Reading mutations in an antibody against a Bacillus helix-turn-helix protein

The target is a helix-turn-helix domain-containing protein from Bacillus, possibly just one domain of it. The site spans helices and adjoining loops, and the binder is an antibody Fv.

Target sequence: MRIALKKDSVLKEMELRGWSNYDLAKRMEVSPPTVYRVFNGDRQPGNSFIAQLLKAFNSQDFCKFFIFVDVLPKGNGEEVYHESIISSE

Starting Fv: VH: QVQLQQSRAELARPGASVKMSCKASGYTFTKYDIQWVKQRPGQALEWIGYIDPKDGFKKNNQKFKDKATLTADKSSSTAYMQLSSLTSDDSAVYYCARGHYVMDYWGQGTTLTVSS VL: DIVLTQSPAILSVTPGDSVSLSCRASQSIDDDLHWYQQRSHESPRLLITYANKLASGIPSRFSGNGSGTDFTLNINSVETEDFGMYFCQQSSIKRFTFGGGTKLEIK

Antibody residues carry HC (heavy chain) or LC (light chain) and are numbered sequentially along each chain. Unprefixed residues are the target's, whose site lies between Y22 and R43. All structures here come from models, and their binding effects are computed rather than measured.

Problem: The starting Fv has no reliable pose, so its contacts are unknown. What does HC Y101F, in CDR-H3, do?

Solution: The mutant is predicted to bind far more tightly and becomes the running best. HC F101 rests against Y22, A25, K26 and P32. Only a hydroxyl is removed, which suggests that this patch prefers a nonpolar ring.

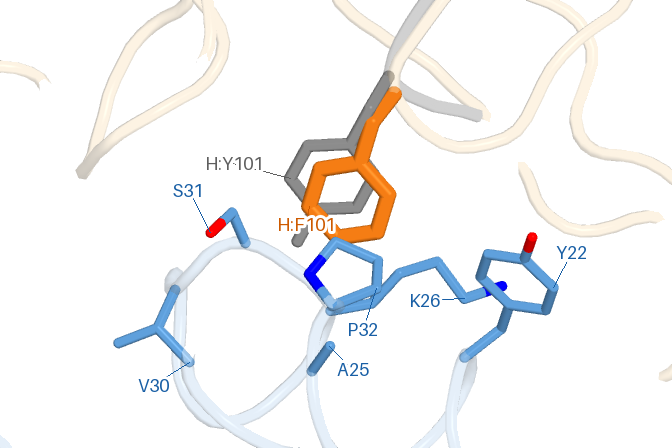
HC Y101F, with the old side chain gray, the new one orange, and target residues including Y22, A25, K26 and P32 blue. Throughout, dashed lines are the polar contacts of just the one model drawn; the discussion ignores those that don't recur across predictions.

Problem: Next door, HC H100 lies against Y22. How does HC H100F fare?

Solution: It is expected to hurt and is dropped. The new ring contacts Y22, D23 and K26, but LC D30 and LC D31 lose their salt bridges. HC D52 gains one with R27, while HC D33 and HC K54 approach like charges. These wider shifts may outweigh the added packing.

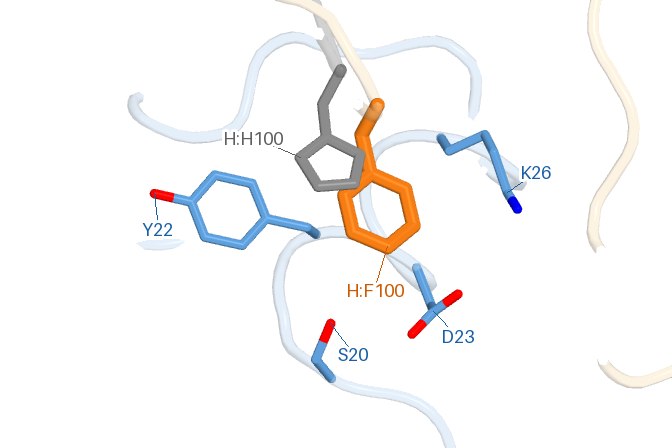
HC H100F beside target Y22, D23 and K26.

Problem: HC D52, in CDR-H2, forms a salt bridge with K26 but sits near the like-charged D23. What follows from HC D52S?

Solution: Predicted binding is weaker, so aspartate stays. Serine hydrogen-bonds to K26, but the salt bridge is apparently worth more than relief from repulsion.

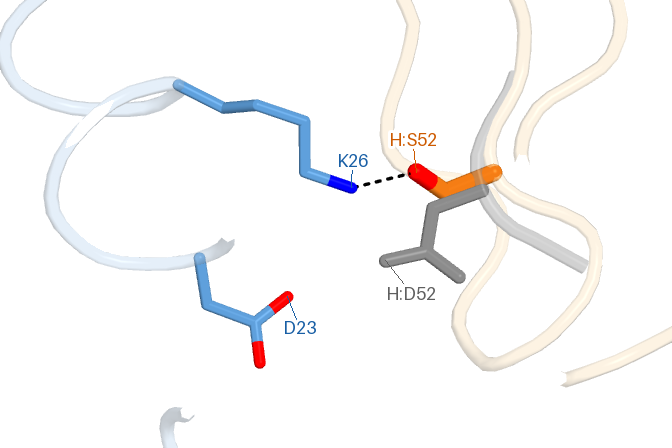
HC D52S with target D23 and K26.

Problem: HC F101 contacts Y22, A25, K26 and P32. What happens with HC F101K?

Solution: The mutation is predicted to destabilize the complex greatly and is discarded. The Fv can no longer be placed reliably, probably because a flexible, charged side chain cannot replace the ring on this largely nonpolar patch.

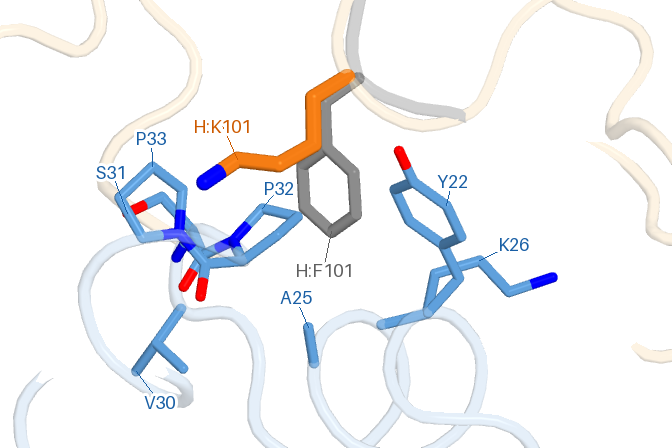
HC F101K overlaid on the earlier design's pose, near target Y22, A25, K26 and P32.

Problem: HC H100 contacts Y22, and LC K94, in CDR-L3, grazes E29. What does HC H100F/LC K94F do?

Solution: Predicted binding is about unchanged, and the running best stands. HC F100 meets Y22 and K26, while LC F94 leans on E29. Since HC H100F alone is unfavorable, LC K94F seems to offset its cost.

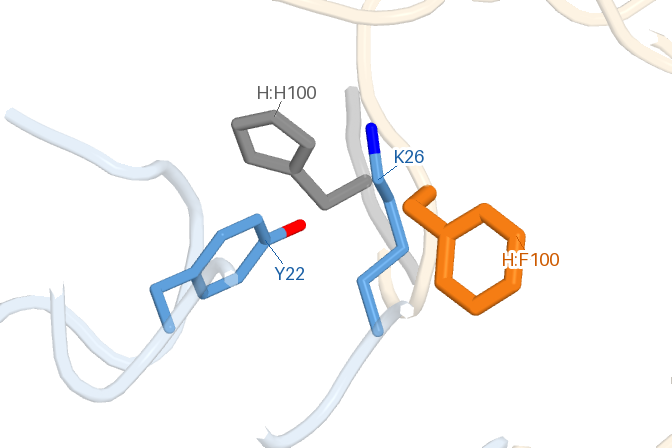
HC H100F near target Y22 and K26, with the old binder overlaid on the new pose.

Problem: HC D33, in CDR-H1, lies against K26 and pairs with its charge. How does HC D33E compare?

Solution: This mutant is predicted to bind far more weakly and is set aside. No dependable pose remains. The charge is the same, so the extra methylene may spoil a close fit.

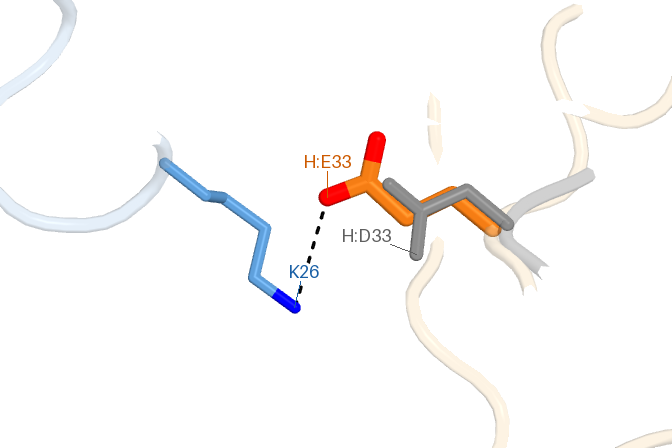
HC D33E beside target K26.

Problem: HC F57, in CDR-H2, rests on R27. What is the effect of HC F57W?

Solution: The swap is expected to hurt, so phenylalanine stays. Tryptophan also rests on R27, and the contacts do not explain the difference.

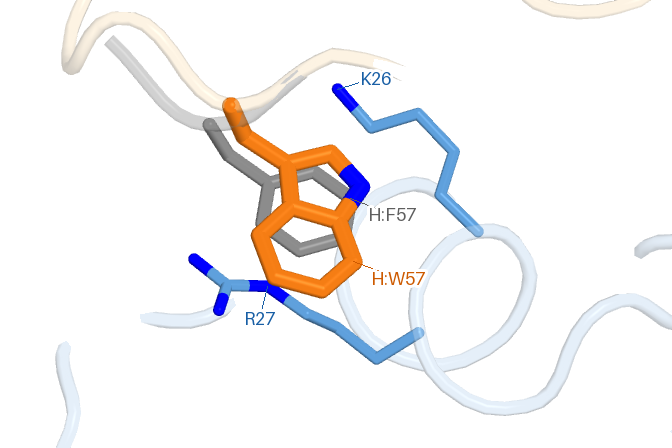
HC F57W with target K26 and R27.

Problem: LC S91, in CDR-L3, only brushes S31. What comes of LC S91G?

Solution: Much weaker binding is predicted, and serine is retained. Glycine makes no lasting target contact, LC D30 loses its salt bridge to R37, and LC D32 loses its hydrogen bond to S31. The serine may help hold the neighboring loops in shape.

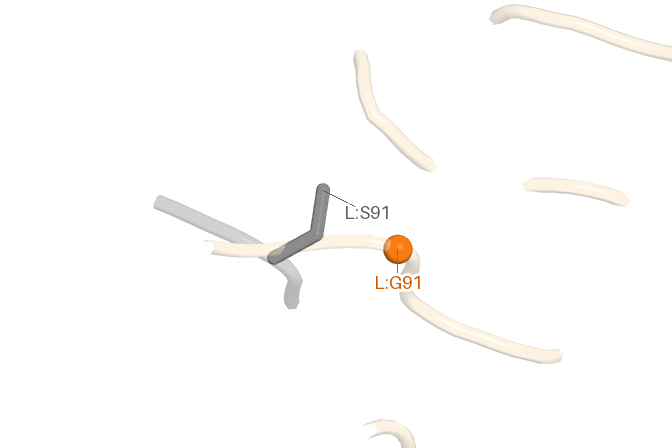
LC S91G, with no target residue near enough to draw.

Problem: HC G99, in CDR-H3, has no consistent target contact, and LC K94 grazes E29. What does HC G99D/LC K94F do?

Solution: The pair is predicted to stabilize the complex, and both mutations join the running best. HC D99 brushes Y22, while LC F94 lies against E29 and shares a backbone hydrogen bond with it. HC F101 trades A25 and K26 for Y36 and a backbone hydrogen bond to Y22. The earlier pairing suggests that LC K94F contributes, but the share of HC G99D is unknown.

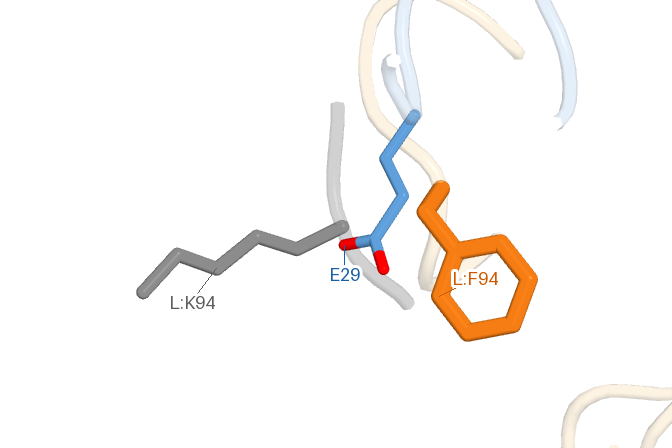
LC K94F beside target E29.

Problem: HC F57 now contacts K26 and R27, and LC D30, in CDR-L1, forms salt bridges with R37 and R43. How does HC F57V/LC D30F fare?

Solution: It is expected to hurt badly and is dropped. HC V57 scarcely reaches R27, LC F30 lies against R43 without pairing charges, and HC F101 loses its hydrogen bond to Y22. Either mutation, or both, could be responsible.

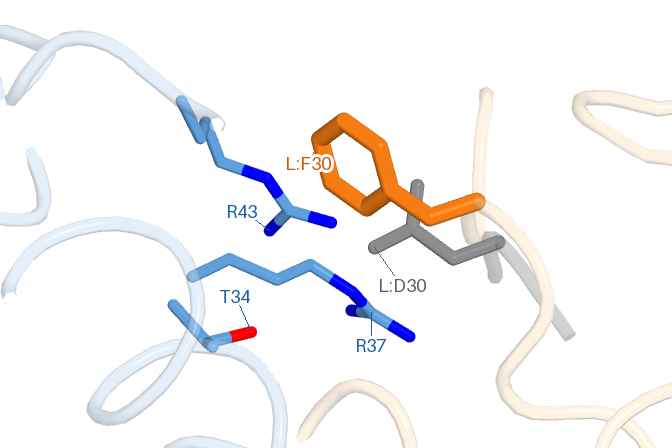
LC D30F with target T34, R37 and R43.

Problem: LC I93, in CDR-L3, lightly touches E29. What follows from LC I93S?

Solution: Tighter binding is predicted, making this the running best. Serine only skims E29, V30 and S31, but LC F94 shifts from E29 onto Y22, A25 and K26, while HC F57 leaves K26. The smaller residue plausibly lets its aromatic neighbor settle more fully.

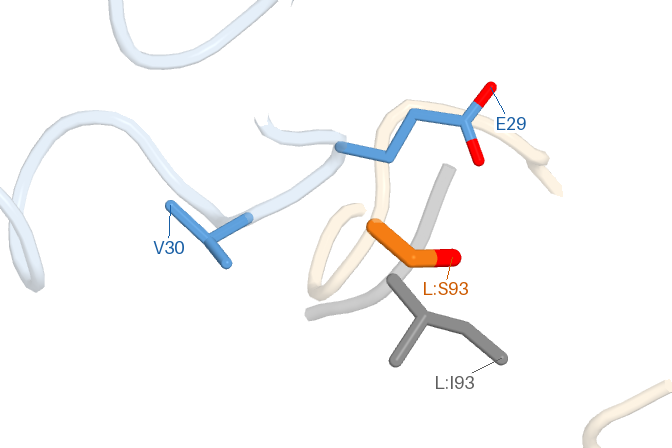
LC I93S near target E29 and V30.

Problem: LC Y50, in CDR-L2, rests on P33, and LC S92, in CDR-L3, hydrogen-bonds to S31, backbone to backbone. What does LC Y50D/S92M do?

Solution: The mutant is predicted to bind far more weakly and is not kept. LC D50 loses hold of P33, LC M92 merely brushes S31, and LC D31 loses its salt bridge to R37. Lost packing and lost polar bonds may both matter.

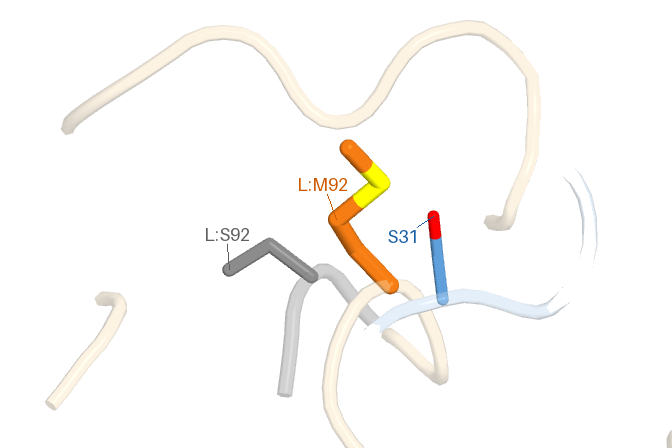
LC S92M beside target S31.

Problem: Starting again from LC Y50 against P33, what does LC Y50E do alone?

Solution: It is predicted to destabilize the complex, so tyrosine stays. Glutamate finds no steady partner, and HC D33 loses its packing against K26, although HC F57 regains K26 and HC D99 hydrogen-bonds to Y22. Proline's nonpolar ring probably suits an aromatic face better than a carboxylate.

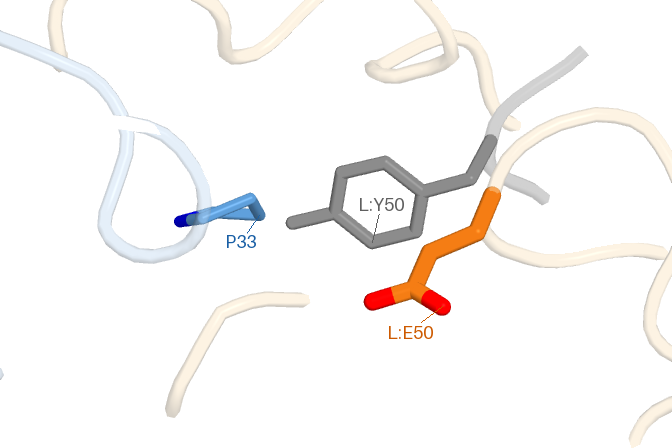
LC Y50E beside target P33.

Problem: HC F57 rests on R27, and LC S93 skims E29, V30 and S31. How does HC F57S/LC S93R compare?

Solution: Predicted binding falls sharply, and neither mutation is kept. HC S57 hardly reaches R27, LC R93 grazes E29, and LC F94 retreats from Y22, A25 and K26 to E29. New contacts from HC D33 to Y22 and LC D32 to S31 apparently cannot compensate. The retreat fits a preference for a small residue at LC 93, though the missing HC ring may also count.

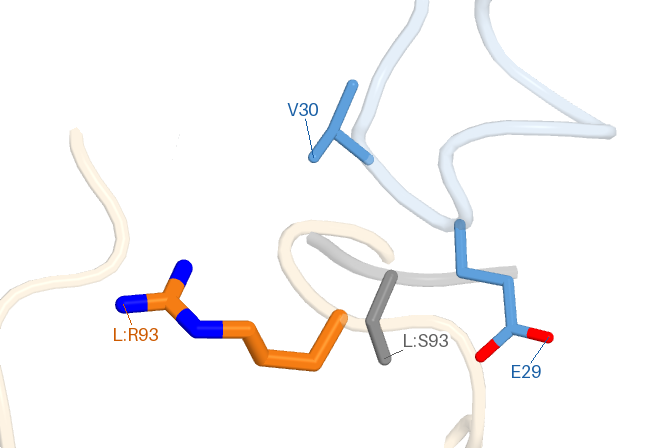
LC S93R near target E29 and V30.

Problem: HC K59, in CDR-H2, forms a salt bridge with E29, as does LC D31, in CDR-L1, with R37. What comes of HC K59R/LC D31Y?

Solution: Little change in binding is expected, and the running best stands. HC R59 keeps the bridge, while LC Y31 has no lasting contact. The lost bridge may be dispensable, or the arginine may mask its cost.

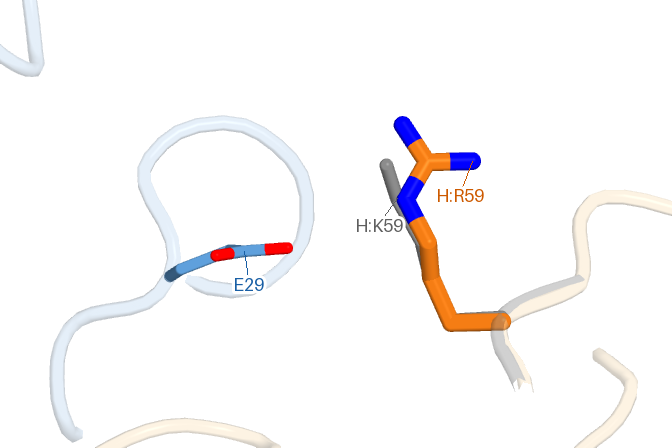
HC K59R beside target E29.

Problem: HC D33 lies against K26 in a salt bridge, and LC S92 shares a backbone hydrogen bond with S31. What does HC D33L/LC S92R do?

Solution: The pair is predicted to destabilize the complex severely and is discarded. HC L33 contacts Y22 instead of K26. LC R92 keeps the backbone bond and hydrogen-bonds to T34, but approaches the positive R43. HC F101 loses its hydrogen bond to Y22, while HC F57 and LC D32 gain packing. The lost salt bridge and new repulsion are likely causes, but cannot be separated.

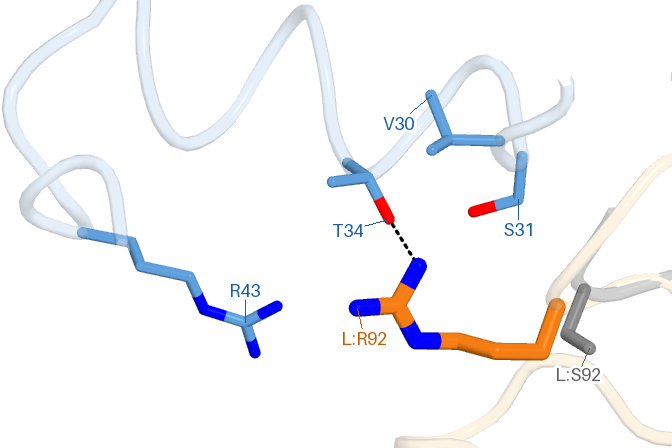
LC S92R with target V30, S31, T34 and R43.

The overall best carries HC G99D/Y101F and LC I93S/K94F. Its interface is modelled with confidence, and it is predicted to bind far more tightly than the start.

Final Fv: VH: QVQLQQSRAELARPGASVKMSCKASGYTFTKYDIQWVKQRPGQALEWIGYIDPKDGFKKNNQKFKDKATLTADKSSSTAYMQLSSLTSDDSAVYYCARDHFVMDYWGQGTTLTVSS VL: DIVLTQSPAILSVTPGDSVSLSCRASQSIDDDLHWYQQRSHESPRLLITYANKLASGIPSRFSGNGSGTDFTLNINSVETEDFGMYFCQQSSSFRFTFGGGTKLEIK

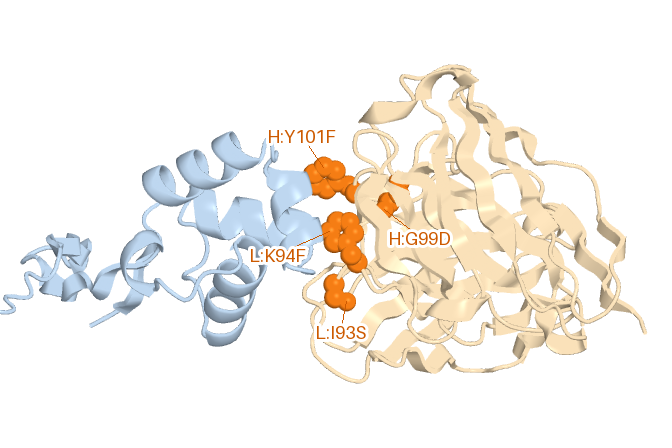
The final complex, with the target pale blue, the binder pale orange and the mutated side chains as orange spheres.

The predictions favor an aromatic center: HC F101 against Y22, P32, P33 and Y36, LC F94 against Y22, A25, K26, V30 and P32, and LC Y50 on P33. They prefer histidine at HC 100, phenylalanine at HC 57 and serine at LC 91 and LC 93, while LC S92 and LC D32 hydrogen-bond to S31.

Around that center, they favor complementary charges, most clearly aspartates at HC 33 and HC 52 for K26. In the model, HC K54 also pairs with D23, HC D55 with R27, HC K59 with E29, and LC D30 with R37 and R43. They argue against lysine at HC 101, an acid at LC 50, glycine at LC 91, and even conservative enlargements at HC 33 or HC 57.